Designing a minibinder for a DUF4348 protein

The target is a DUF4348 domain-containing protein from Saprospiraceae.

Target sequence: MIGLLSCRPKADTQHGPETEFKEGQNEFDLLPESFKHFYSEFHKDSLFQIAHVTFPLEGLPDLTDPEYIGDEKFFWSADQWRFHNAMNSDNPKFKVSYTNMGNVLIIETVTDIKYDLTMIRRFAFSNGQWALIYYAGMNKYSVKEK

Starting binder sequence: NDDDDEAEKRLRKLLKEHLSDEQAKEFMKFAKEFKKNPKNGQDIESLFSSMKDVLSKDAFIKILAQLVRFFGSLSTKTIKRLYKAVQQ

All structures and binding effects here are computed, not measured.

The starting binder has no reliably placed contacts, so what does N1Y+A65S+Y83F do for it? The variant ranks worse and is dropped. It too lacks a settled position on the target, leaving no contacts to explain the decline.

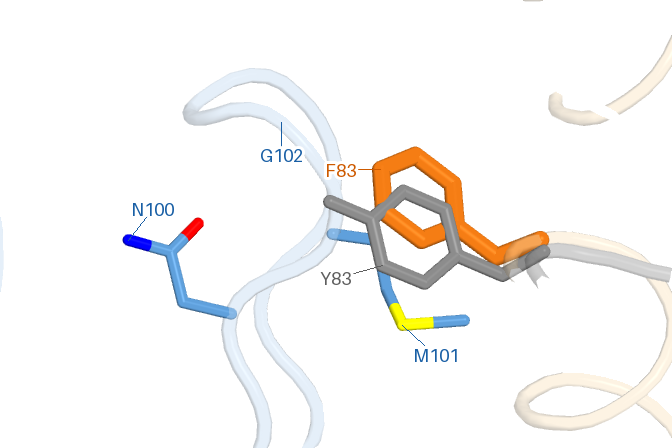
Y83F near target N100, M101 and G102, with the old side chain gray, the new one orange and target residues blue. Here and below, any dashes link polar atoms that lie close in one sampled model; some don't hold up in repeat predictions, and the text doesn't count them.

What if the starting binder instead takes F71E, making an aromatic loop residue acidic? Predicted affinity increases greatly, and this becomes the working design. The binder now docks in a defined way, with its E71 forming a salt bridge to target K73. That pairing probably helps position the loop, despite the like charge of target E58 nearby.

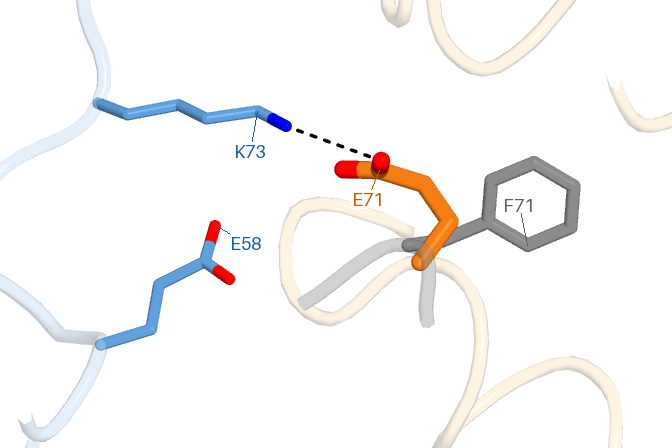
F71E beside target E58 and K73.

How does R10Y+G72L+R81M+Y83F fare? Binder R10 hydrogen-bonds to target S126, and the G72 backbone to target R122, while R81 has no lasting partner. Binder Y83 lies against target T99 and M101 and hydrogen-bonds to the N100 backbone. The variant ranks far worse, and its placement becomes uncertain. Losing the tyrosine hydroxyl or crowding the loop could be responsible, but the replacements cannot be separated.

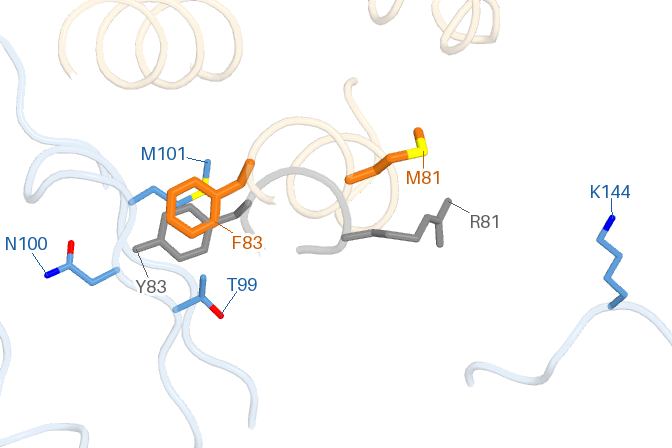
Y83F and R81M with target T99, N100, M101 and K144.

Binder loop residue K39 only grazes target D71, so does K39E matter? Predicted affinity decreases. The glutamate finds no partner, and binder I61, V68 and Y83 lose some packing, although K80 gains contact with target T99. An acid probably sits poorly near the target's aspartate.

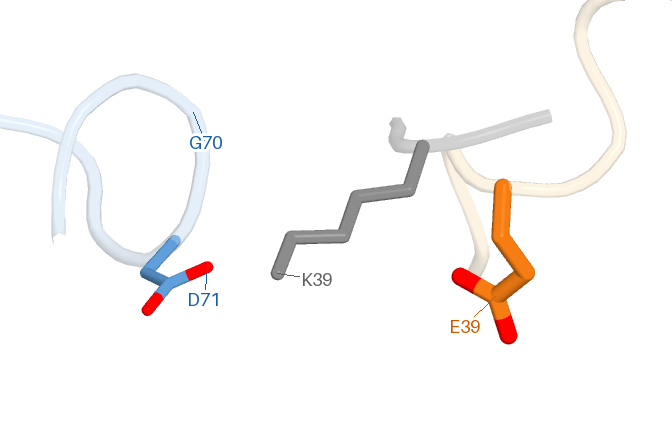
K39E near target G70 and D71.

What follows from V68K+G72E+K80Q+Y83L? Binder V68 rests on target L105 and R122, binder K80 hydrogen-bonds to target T109, and G72 and Y83 make the contacts described above. By the model, this variant is far less likely to bind, and no clear binding mode remains. One plausible cause is the new lysine, whose charge would face a leucine and an arginine.

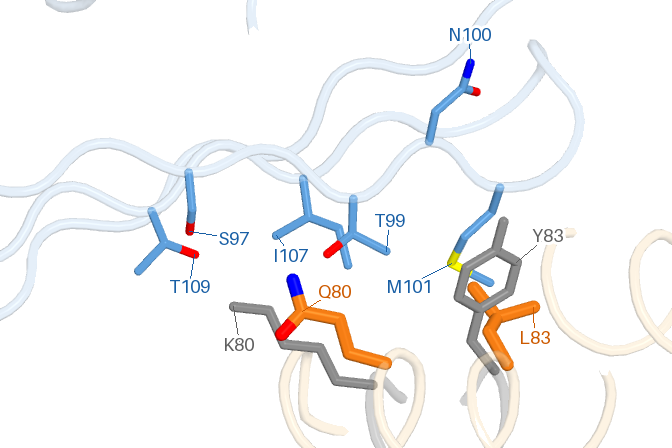
Y83L and K80Q, overlaid on the earlier pose, with target T99, M101 and T109.

How about K39Y+A65K+K80P+Y83W? Besides revisiting the binder residues that meet target D71, T109 and M101, it replaces A65, which sits against target L105. It ranks far worse and cannot be placed reliably. Proline may disrupt the fifth helix, and lysine may suit the nonpolar patch poorly.

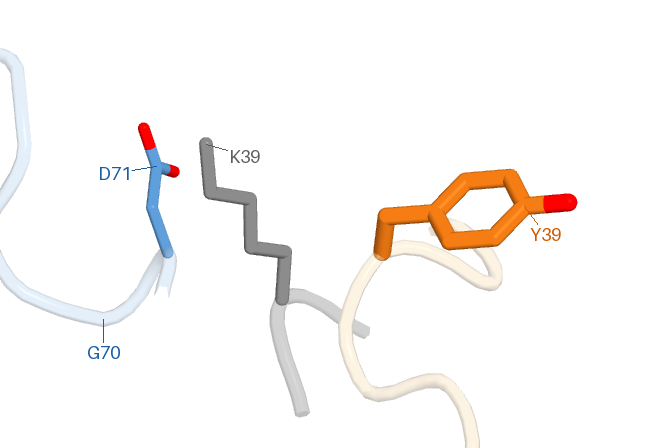
K39Y, overlaid on the earlier pose, near target G70 and D71.

What does S50E+R69V+G72P do? Binder S50 has no regular partner, R69 lies on target A124 and hydrogen-bonds to S126, and the binder's G72 backbone bonds to target R122. Predicted affinity increases sharply, and all three replacements enter the working design. Binder P72 keeps the backbone bond and adds packing against target E58 and Y134. Binder V69 just brushes target A124 and I133, while E50 stays unengaged. Proline may stiffen the loop in a useful shape, though its share of the gain is not isolated.

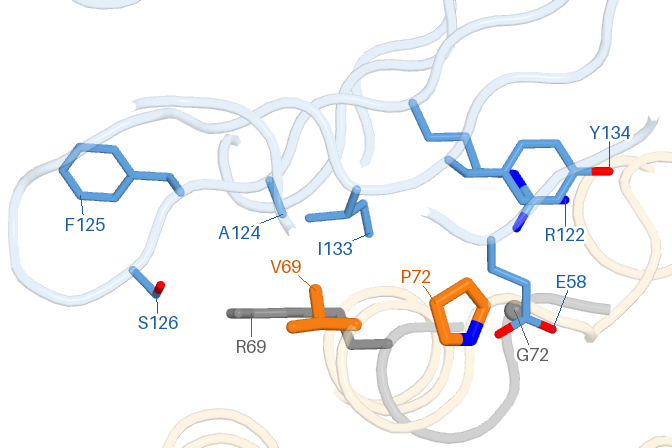
G72P and R69V with target E58, R122, A124, I133 and Y134.

Where does L55T+E71D+T76E rank? Binder L55 makes no lasting contact, E71 pairs with target K73, and binder T76 touches target I120 and hydrogen-bonds to R122. It ranks far worse. Binder E76 gains a salt bridge to target R122, but the bridges from binder positions 71 and 39 disappear. Aspartate may be too short to reach target K73.

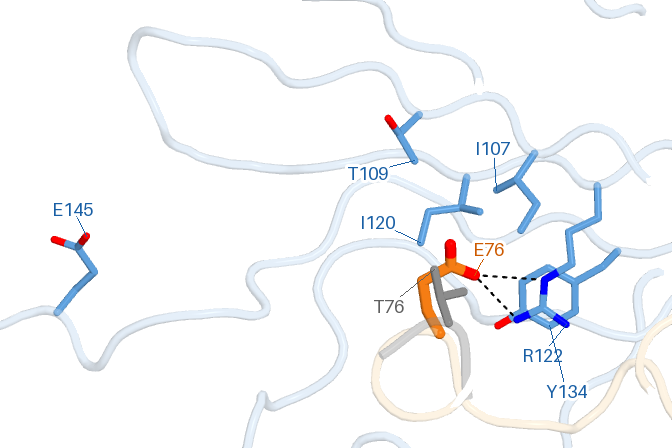
T76E with target I107, T109, I120 and R122.

What is the effect of P38V+P72K+I79M? Binder P38 skims target I69 and K73, P72 rests on target E58 and Y134, and I79 meets target M101. Predicted affinity decreases steeply. Binder V38 loses contact, M79 moves to target I107, and K72 keeps the backbone bond while lying against target E58 and I133. Binder Y83 also loses its hydrogen bond. A looser loop and altered helix packing may both contribute.

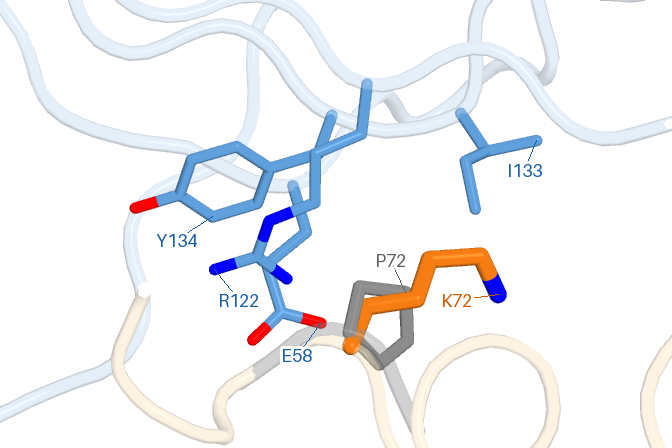
P72K with target E58, R122, I133 and Y134.

How does K39N+A65I+K77E compare? Binder K39 now forms a salt bridge with target D71, A65 fits against target V104 and L105, and K77 touches target E145. The model finds binding far less likely. Asparagine gives up the bridge, binder E77 meets target K146, and I65 additionally reaches target M101 while binder I61 loses it. The missing charge pair or crowding by isoleucine could explain this.

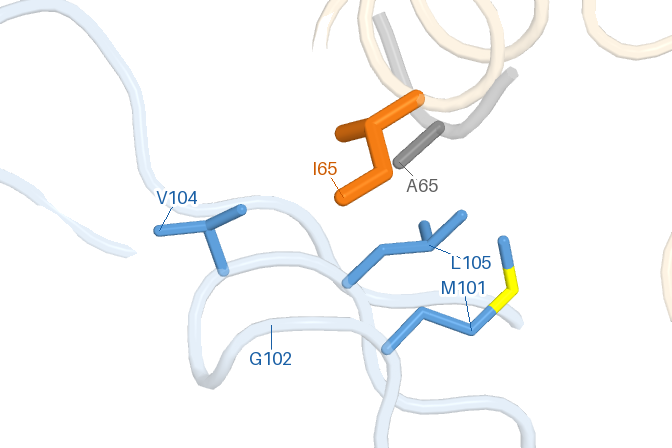
A65I with target M101, G102, V104 and L105.

What happens with V69R+S73M+L74E? Binder V69 lightly contacts target A124 and I133, while the backbones of binder S73 and L74 bond to target E58 and R122, respectively. The variant ranks far worse and has no dependable docking position. Since an earlier working design docked with R69, suspicion falls more on the loop replacements, perhaps the charge introduced at 74.

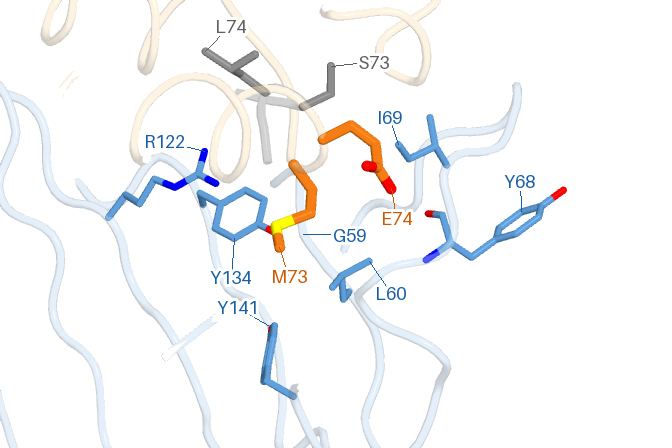
S73M and L74E, overlaid on the earlier pose, with target L60, R122, Y134 and Y141.

Binder S73 holds target E58 through its backbone, so what does S73G alone do? Predicted affinity decreases greatly. That bond survives, but binder V68, T76 and K80 lose contacts with target R122, I120 and T109, respectively. Glycine's flexibility probably unsettles the loop and its flanking helices.

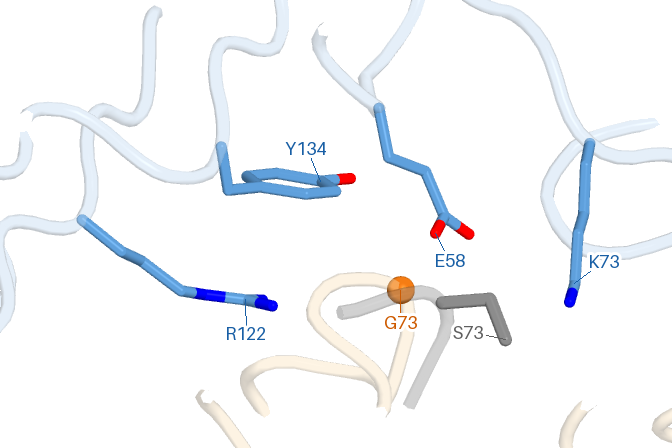
S73G with target E58, K73, R122 and Y134.

Does E6L change anything, given that binder E6 in the first helix has no steady partner on the target? The variant ranks worse. Leucine finds no partner either, so the contacts do not explain the result.

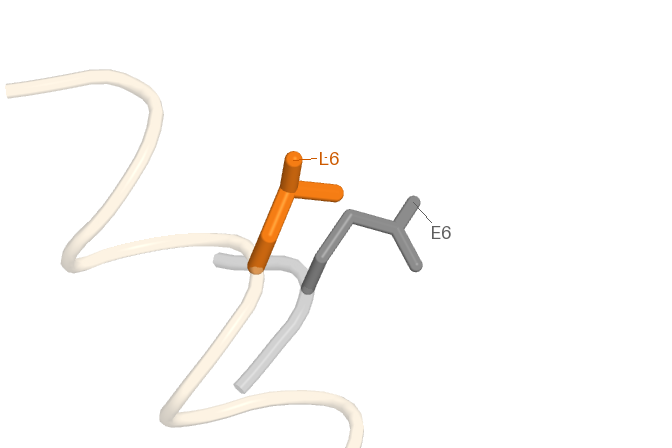
E6L, with no target residue close enough to draw.

What comes of N37D+P38L+E71N+P72G? Binder N37 and P38 lightly touch the target loop holding I69, D71 and K73. Binder E71 bridges to target K73, and P72 lies on target E58 and Y134. By the model, the variant is less likely to bind. The binder shifts, losing the proline's packing and the salt bridges from its positions 39 and 71. These losses probably outweigh a new hydrogen bond from binder S73 to target E58.

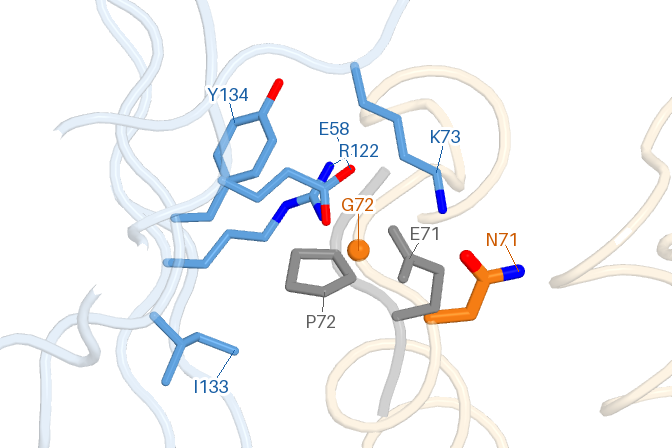
P72G and E71N with target E58, K73, R122 and Y134.

How does D5I+V69I+L74M+T76E turn out? Binder D5 is unengaged, V69 only just reaches target A124 and I133, and both T76 and the L74 backbone hydrogen-bond to target R122. The variant ranks better and becomes the working design. Binder I69 now sits against target A124 and I133, and E76 forms a salt bridge with target R122 while still touching I120. Binder M74 keeps the backbone bond, and I5 stays unengaged. Fuller packing and charge pairing may both help, although T76E also appeared in a far worse variant and so guarantees nothing.

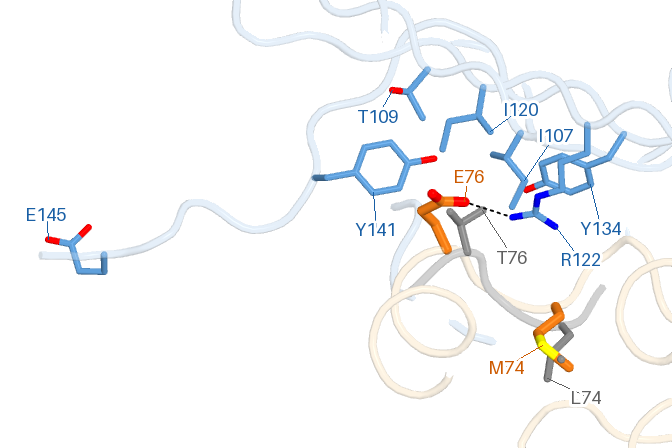
T76E and L74M with target I120, R122, Y134 and Y141.

What about D3N+R10E+S73L? Binder D3 grazes target T54, R10 contacts target S126 and N127, and S73 hydrogen-bonds to target E58 and touches target K73. Predicted affinity is essentially unchanged, and the working design stays. Binder E10 loses contact, but L73 keeps the backbone bond and packing, and new contacts appear elsewhere. Either the lost interactions matter little or the gains offset them.

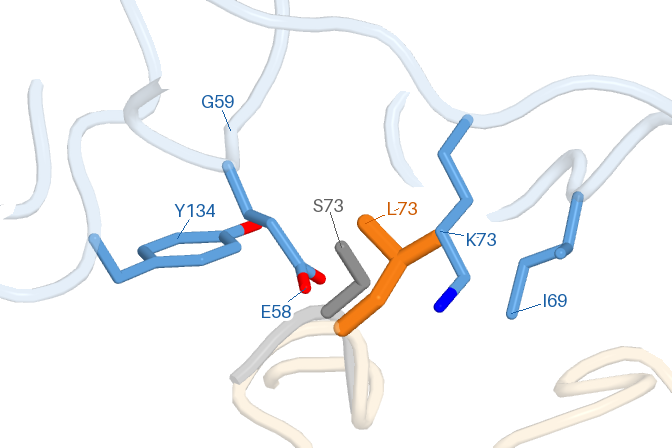
S73L with target E58, I69, K73 and Y134.

Does E17K, a charge reversal at a first-helix position with no lasting target contact, move the ranking? The variant ranks about the same and is not kept. Lysine is equally unengaged, which probably explains the tolerance.

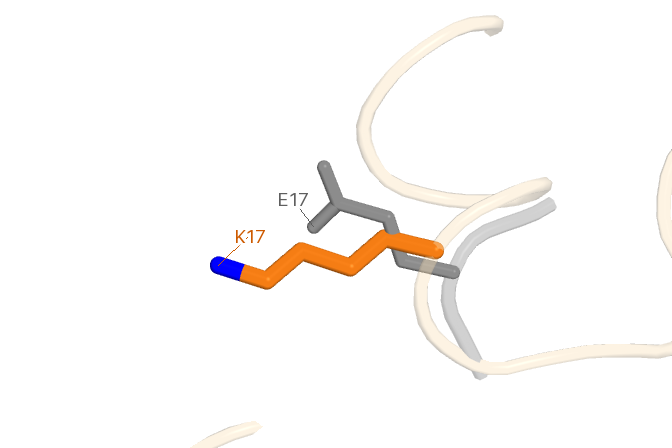
E17K, with no target residue near enough to show.

What results from K39A+I61S+E76L+T78D? Binder K39 and E76 form salt bridges with target D71 and R122, binder I61 lies on target M101, and T78 has no regular partner. Predicted affinity decreases sharply. Both bridges vanish and binder S61 only skims target M101 and G102, though L76 still meets target I120. Lost charge pairing and thinner nonpolar packing probably combine.

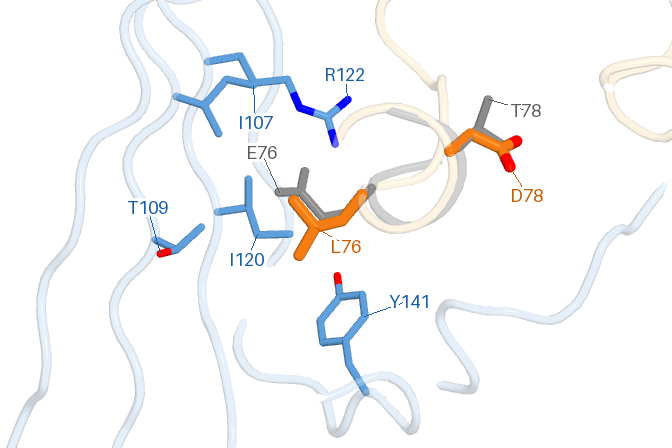
E76L and T78D with target I107, I120, R122 and Y141.

The best design overall carries D5I+S50E+R69I+F71E+G72P+L74M+T76E. It ranks far better than the start and has a confidently predicted interface.

Final binder sequence: NDDDIEAEKRLRKLLKEHLSDEQAKEFMKFAKEFKKNPKNGQDIESLFSEMKDVLSKDAFIKILAQLVIFEPSMSEKTIKRLYKAVQQ

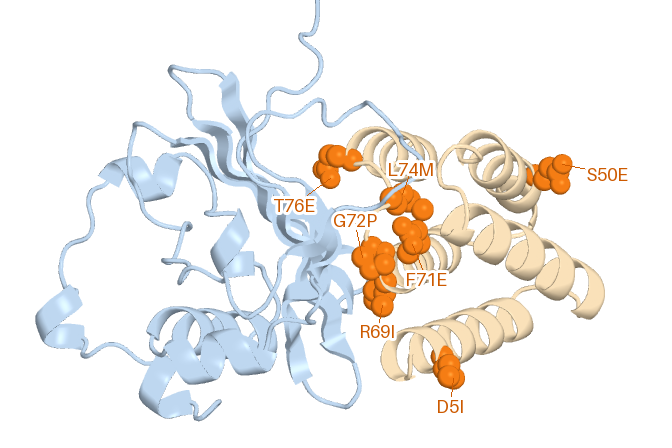
The final complex, with the target pale blue, the binder pale orange and side chains that differ from the start as orange spheres.

The predictions favor a firm binder loop at positions 71 to 74, with its backbone bonded to target E58 and R122. Glutamate at 71, reaching target K73, is the only gain traced to a single replacement. The better designs also have proline at 72, serine or leucine at 73, and leucine or methionine at 74.

Around that loop, they favor nonpolar helix side chains on the target's strands: binder I61, L64, a small A65 and V68 over target M101 and L105, binder I69 on target A124 and I133, and binder Y83 on target T99 and M101. Complementary charges complete the interface, with binder K39 facing target D71 and binder E76 facing target R122.

The predictions argue against glycine at binder position 73 and glutamate at 39. Less certainly, because those replacements came in groups, they also disfavor shortening binder E71, removing P72, and putting polar or charged side chains at binder positions 61, 65 and 68.